# A minibinder for a putative pyruvate, phosphate dikinase regulatory protein

The starting design is a three-helix minibinder set against this protein from Anaplasmataceae. No experimental measurements are involved: all structures and binding effects are computational predictions.

Target sequence: MNASVVLNLHLISDSTCETVAAVAKSALEHFRSIEVNEFVWSFINSCEQIDKIMSLIEHDKYNFIMYTMFDDDIRRYLKQKAEVQEIPCIPVLSRVIRELSCYLHVKKDPYVNTGMGLDDEYFTRIDAINYTIAHDDGQNLWDIDKADIIILGVSRTSKSPTSIYLAYRGYRVVNIPLVNSINLSVDLSSMKNKLIVGLTIDIDRLIEIRKTRLVSMRNQNNCQYVDYEHVLVEIKETKRICMQNGWPIIDVTQKSVEEIAATIIQYFNKMQH

Starting design: RRKRPFFFGGGRNLSEDEAELLLRTLFEIFNDDFFDDDFKFDEDDFEEILDAFLNNGRTLDSLFDAFFDLYMRRR

Residues numbered above 100 belong to the target; lower numbers are the binder's unless marked otherwise. The binder's N-terminal loop lies along Ile126, Asn130 and Ile133. Helix 1 covers Pro161 and Ile164, and its last residue, Asp33, hydrogen-bonds to the backbone of Arg156 and Ser158. Helix 3 stretches from Tyr122 past Tyr168 to Val257.

Each mutant is built from, and compared with, the best design so far, called the template.

## The hydrophobic face and neighboring loops

What happens on changing phenylalanine 30 to methionine and leucine 60 to isoleucine? The mutant ranks lower, so the template stays. Met30 keeps Pro161 but loses Ile164, while Ile60 keeps Tyr122 and Ile126 but loses Ile129. The binder moves, and Asp33 gives up its bond to Ser158. Both side chains remain hydrophobic, which suggests that shape matters here too.

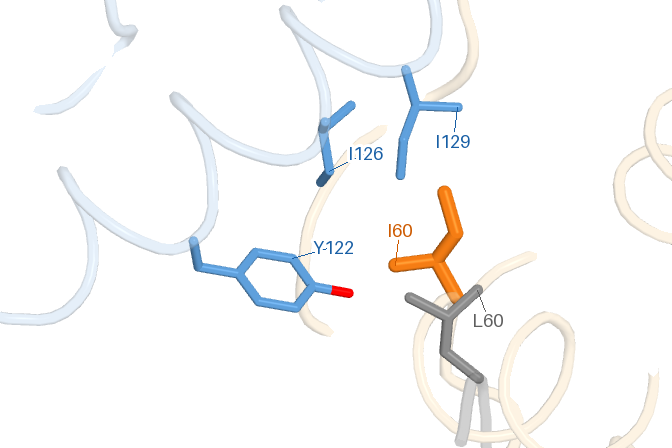
Leucine 60 to isoleucine near Tyr122, Ile126 and Ile129, with the old side chain gray, the new one orange and target residues blue. Each close-up shows one of several predicted models, with close polar atoms joined by dashes; the description keeps to bonds found in a majority of the models.

How does asparagine 55 to aspartate fare with phenylalanine 64 to methionine? Predicted binding is improved, and this mutant becomes the template. Position 55, in helix 2, has no lasting contact either way. Met64 retains Tyr168 and lets go of Ile129, while Leu60 now reaches Tyr168. Flexible methionine may let its neighbor settle, though neither replacement is tested alone.

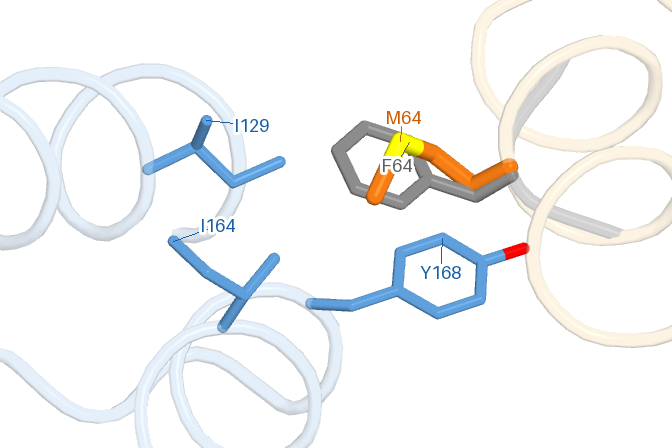
Phenylalanine 64 to methionine beside Ile129, Ile164 and Tyr168, with the old binder overlaid on the new pose.

What about glycine 10 to proline and glutamate 16 to arginine? The pair is a predicted loss and is dropped. Gly10 only grazes the target, and neither Pro10 nor either residue at 16 holds a contact. As the binder repositions, Asp33 and Phe35 stop resting against Arg156. Proline may restrict the glycine-rich loop, but local contacts do not explain the result.

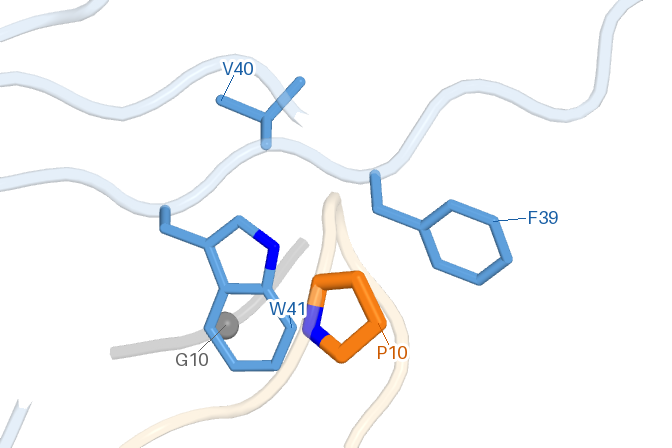
Glycine 10 to proline with target Phe39, Val40 and Trp41, the old binder overlaid on the new pose.

Suppose glutamate 16 to arginine comes with aspartate 37 to proline instead? This mutant also ranks lower and is set aside. Arg16 again stays clear of the target. In the loop after helix 1, Pro37 meets Thr212, where aspartate had no partner. However, the binder moves, losing the Gly11 backbone bond to Tyr122 and the Ile29 contact with Ile133, which may outweigh its new contacts.

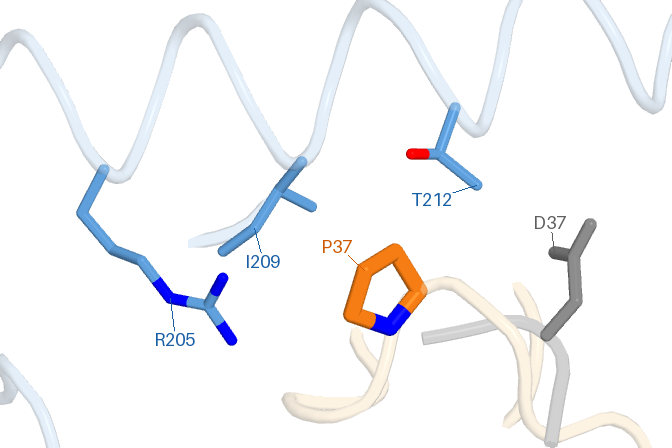
Aspartate 37 to proline near Arg205, Ile209 and Thr212, with the old binder overlaid on the new pose.

## Around the target's Arg156 loop

What follows from phenylalanine 34 to leucine and phenylalanine 35 to alanine? The result is a better predicted binder and the new template. Leu34 keeps the backbone bond to Arg156 and adds contact with Pro161. Ala35 gives up the ring's contacts with Arg156, Tyr228 and Val231, but sits against Thr157 and bonds through its backbone to Ser158. The binder resettles, with Asn31 also bonding to Arg156. Smaller side chains plausibly let the two backbones approach.

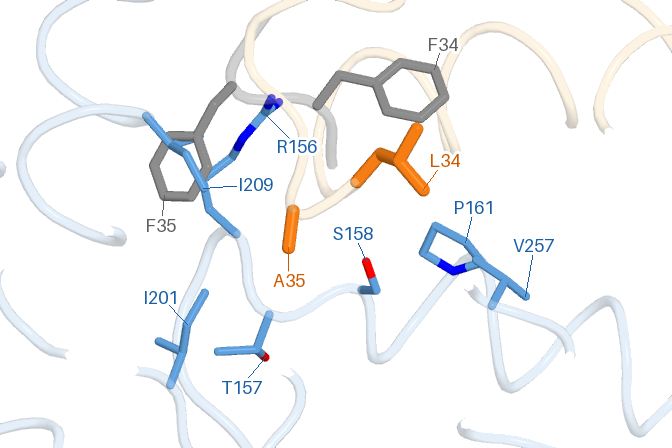
Phenylalanine 34 to leucine and phenylalanine 35 to alanine near Arg156, Thr157, Ser158 and Pro161, with the old binder overlaid on the new pose.

On this template, what do aspartate 37 to proline and arginine 75 to glutamine do? Predicted binding is essentially unchanged, and neither is kept. Asp37 now pairs with Arg205 but lies near the like-charged Glu208. Proline removes both the attraction and the repulsion while resting against Arg205, Ile209 and Thr212. At the C terminus, Gln75 loses the salt bridge to Glu258. These effects may be small or may cancel.

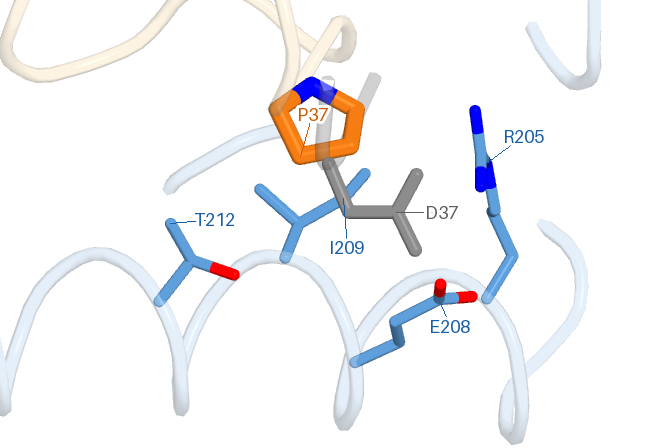
Aspartate 37 to proline among Arg205, Glu208, Ile209 and Thr212.

How does the design respond to leucine 34 to lysine and arginine 75 to threonine? The combination is computed to be unfavorable, and the template stands. Lys34 loses Pro161 and the backbone bond to Arg156, while Thr75 leaves Glu258. The binder is displaced, breaking the Asp32 salt bridge with Arg213. A positive charge beside Arg156 is a plausible cause, since the previous mutant lost Arg75 with little effect.

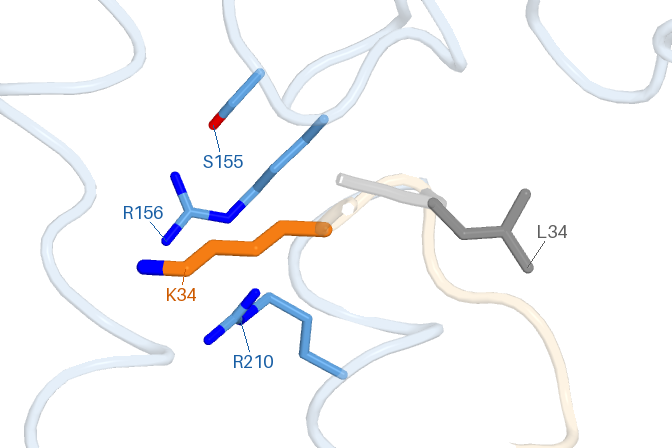
Leucine 34 to lysine near Ser155, Arg156 and Arg210, with the old binder overlaid on the new pose.

What if isoleucine 29 to glutamate, aspartate 33 to phenylalanine, leucine 34 to proline and alanine 35 to glycine come together? The mutant ranks far lower and is discarded. Glu29 trades contacts with Ser160, Pro161 and Ile164 for a position near the negative Asp136. Phe33 cannot reproduce aspartate's hydrogen bonds to the backbone of Arg156, Lys159 and Ser160. Pro34 and Gly35 merely brush the target, and the binder moves. The whole segment loses its hold, so no single replacement can be blamed.

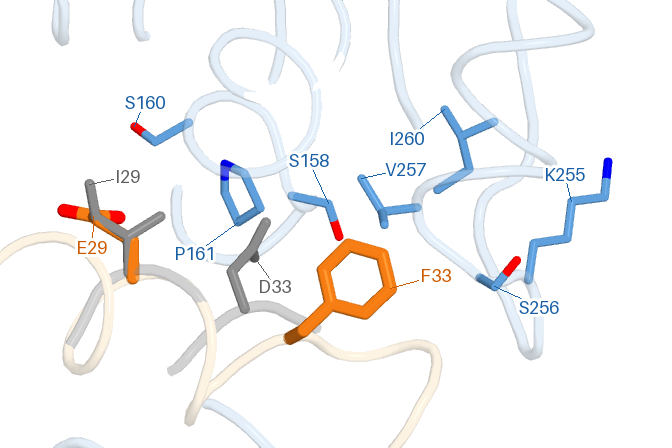
Aspartate 33 to phenylalanine and isoleucine 29 to glutamate near Ser158, Ser160 and Pro161, with the old binder overlaid on the new pose.

And proline 5 to phenylalanine, phenylalanine 7 to tryptophan, aspartate 33 to asparagine and methionine 72 to leucine? This is a large predicted loss, also discarded. Phe5 finds no partner, Trp7 reaches target Trp41 and Phe123, and Leu72 keeps Glu258 but loses Tyr165. In the altered pose, Asn33 retains only Pro161, without aspartate's hydrogen bonds. Asparagine is similar in size, so the target's backbone NH groups probably favor a negative charge, although the other replacements may contribute.

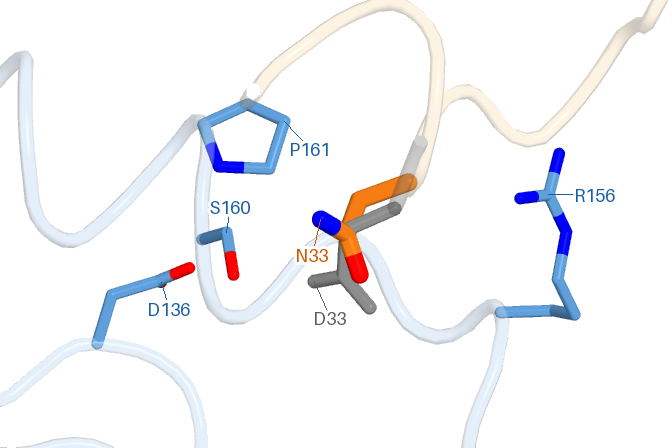
Aspartate 33 to asparagine near Asp136, Arg156, Ser160 and Pro161, with the old binder overlaid on the new pose.

## Helix 3 and the rim

What comes of aspartate 37 to serine with phenylalanine 68 to tyrosine? The mutant ranks about level, so the template remains. Ser37 sheds both charge interactions and touches only Ile209. In helix 3, Tyr68 adds a hydrogen bond to the Tyr165 backbone and keeps Tyr168, but loses Ile164. The new bond may simply offset lost hydrophobic contact.

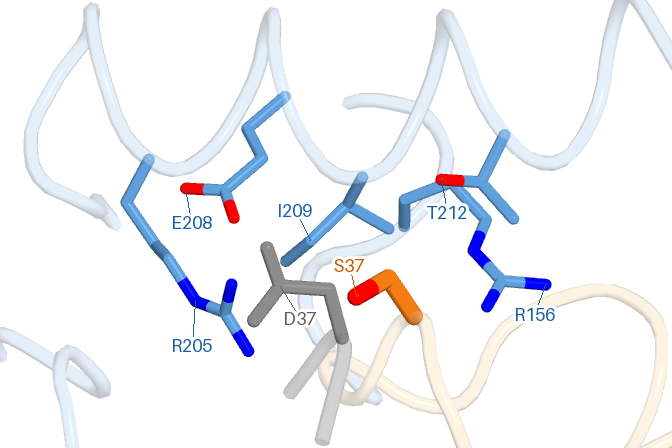
Aspartate 37 to serine near Arg205, Glu208, Ile209 and Thr212.

What is the effect of aspartate 37 to proline, aspartate 51 to glutamate, aspartate 61 to leucine and methionine 72 to arginine? The set is a predicted gain and becomes the template. Pro37 again lies against Arg205, Ile209 and Thr212. Position 51 stays off the interface, and Arg72 only skims Tyr165 and Glu258, which methionine contacted. Leu61 exchanges a salt bridge with Arg125 for nonpolar contact with that residue and Ile126, keeping Tyr122. This better hydrophobic cover is a likely contributor, though it is not isolated.

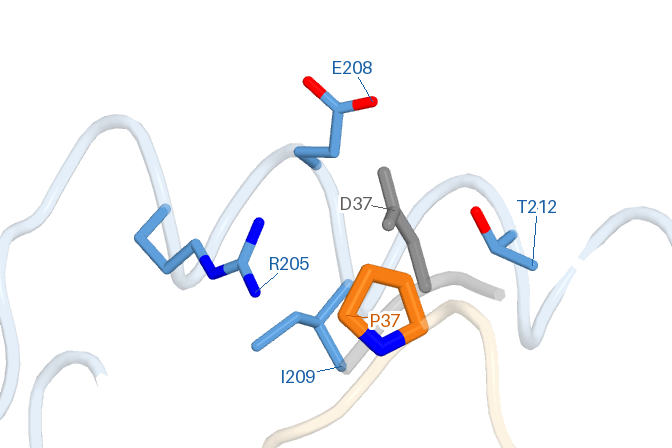
Aspartate 37 to proline beside Arg205, Glu208, Ile209 and Thr212.

Where do proline 5 to isoleucine, isoleucine 29 to valine, asparagine 31 to glutamate and leucine 61 to alanine lead? Predicted binding is greatly reduced, and none is retained. Ile5 just reaches Ile133, and Glu31 preserves the backbone bond to Arg156. Val29 loses Asp136, Pro161 and Ile164, while Ala61 loses Arg125 and Ile126. Arg4 also parts from Asp136. The shortened side chains probably leave both hydrophobic patches underfilled.

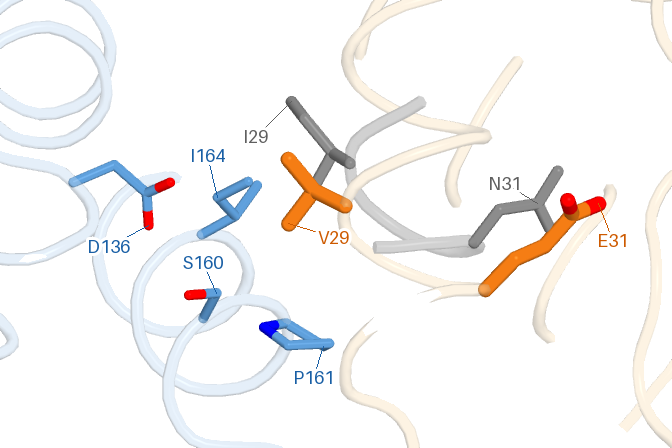
Isoleucine 29 to valine and asparagine 31 to glutamate, shown with Asp136, Ser160, Pro161 and Ile164.

What about glutamate 16 to arginine with lysine 40 to tyrosine? Predicted binding is about the same, and the template is kept. Arg16 still touches nothing consistently. Tyr40 loses lysine's hydrogen bond to Ser216, while Arg4 gains a backbone bond to Gln139. The Ser216 bond appears dispensable.

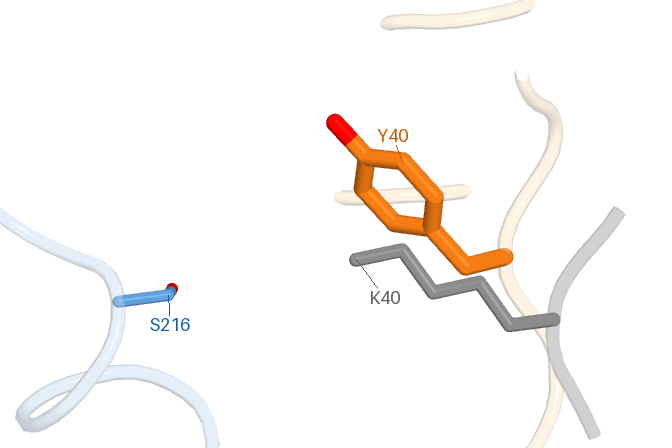
Lysine 40 to tyrosine near Ser216.

How do serine 62 to asparagine and arginine 75 to glutamine compare with the template? They make little predicted difference and are not adopted. Neither residue at 62 engages the target, and either one at 75 makes only glancing contact. Arg72 picks up a salt bridge with Glu258 without evident benefit.

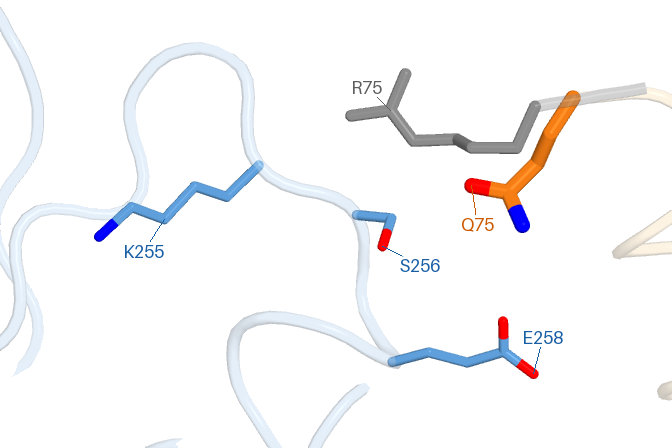
Arginine 75 to glutamine near Lys255, Ser256 and Glu258.

## The whole interface

The best design ranks far higher than the start, with a confidently predicted interface. It carries Leu34, Ala35, Pro37, Glu51, Asp55, Leu61, Met64 and Arg72.

Final design: RRKRPFFFGGGRNLSEDEAELLLRTLFEIFNDDLADPDFKFDEDDFEEILEAFLDNGRTLLSLMDAFFDLYRRRR

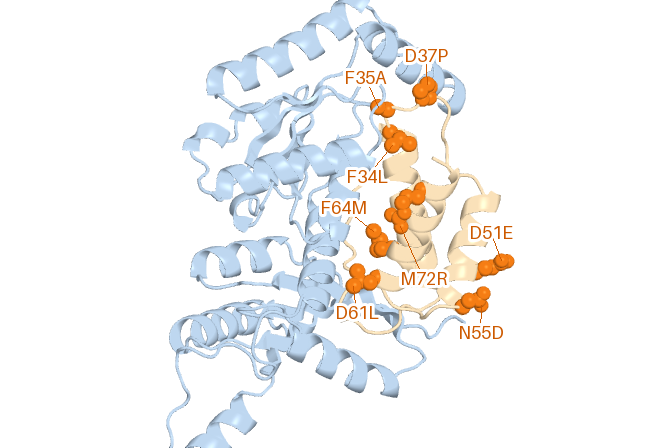
The final complex, with the target pale blue, the binder pale orange and side chains that differ from the start as orange spheres.

The predictions favor a binder that grips the target's loop from Arg156 to Ser160, using aspartate at 33 and backbone hydrogen bonds from positions 31 to 35. Leucine at 34 and a small residue at 35 suit this close approach.

They also favor well-fitted hydrophobic side chains: Ile29 and Phe30 over Pro161 and Ile164, Leu60 and Leu61 across the Tyr122 to Ile129 patch, and Met64 with an aromatic residue at 68 against Tyr168. Arg4 supplies a salt bridge to Asp136, while positions 37, 40, 62 and 75 appear more tolerant.

Because replacements always came in groups, the cautions are inferences: avoid losing the carboxylate at 33, placing lysine or proline at 34, shortening 29 or 61, or putting a negative charge at 29 beside the target's Asp136.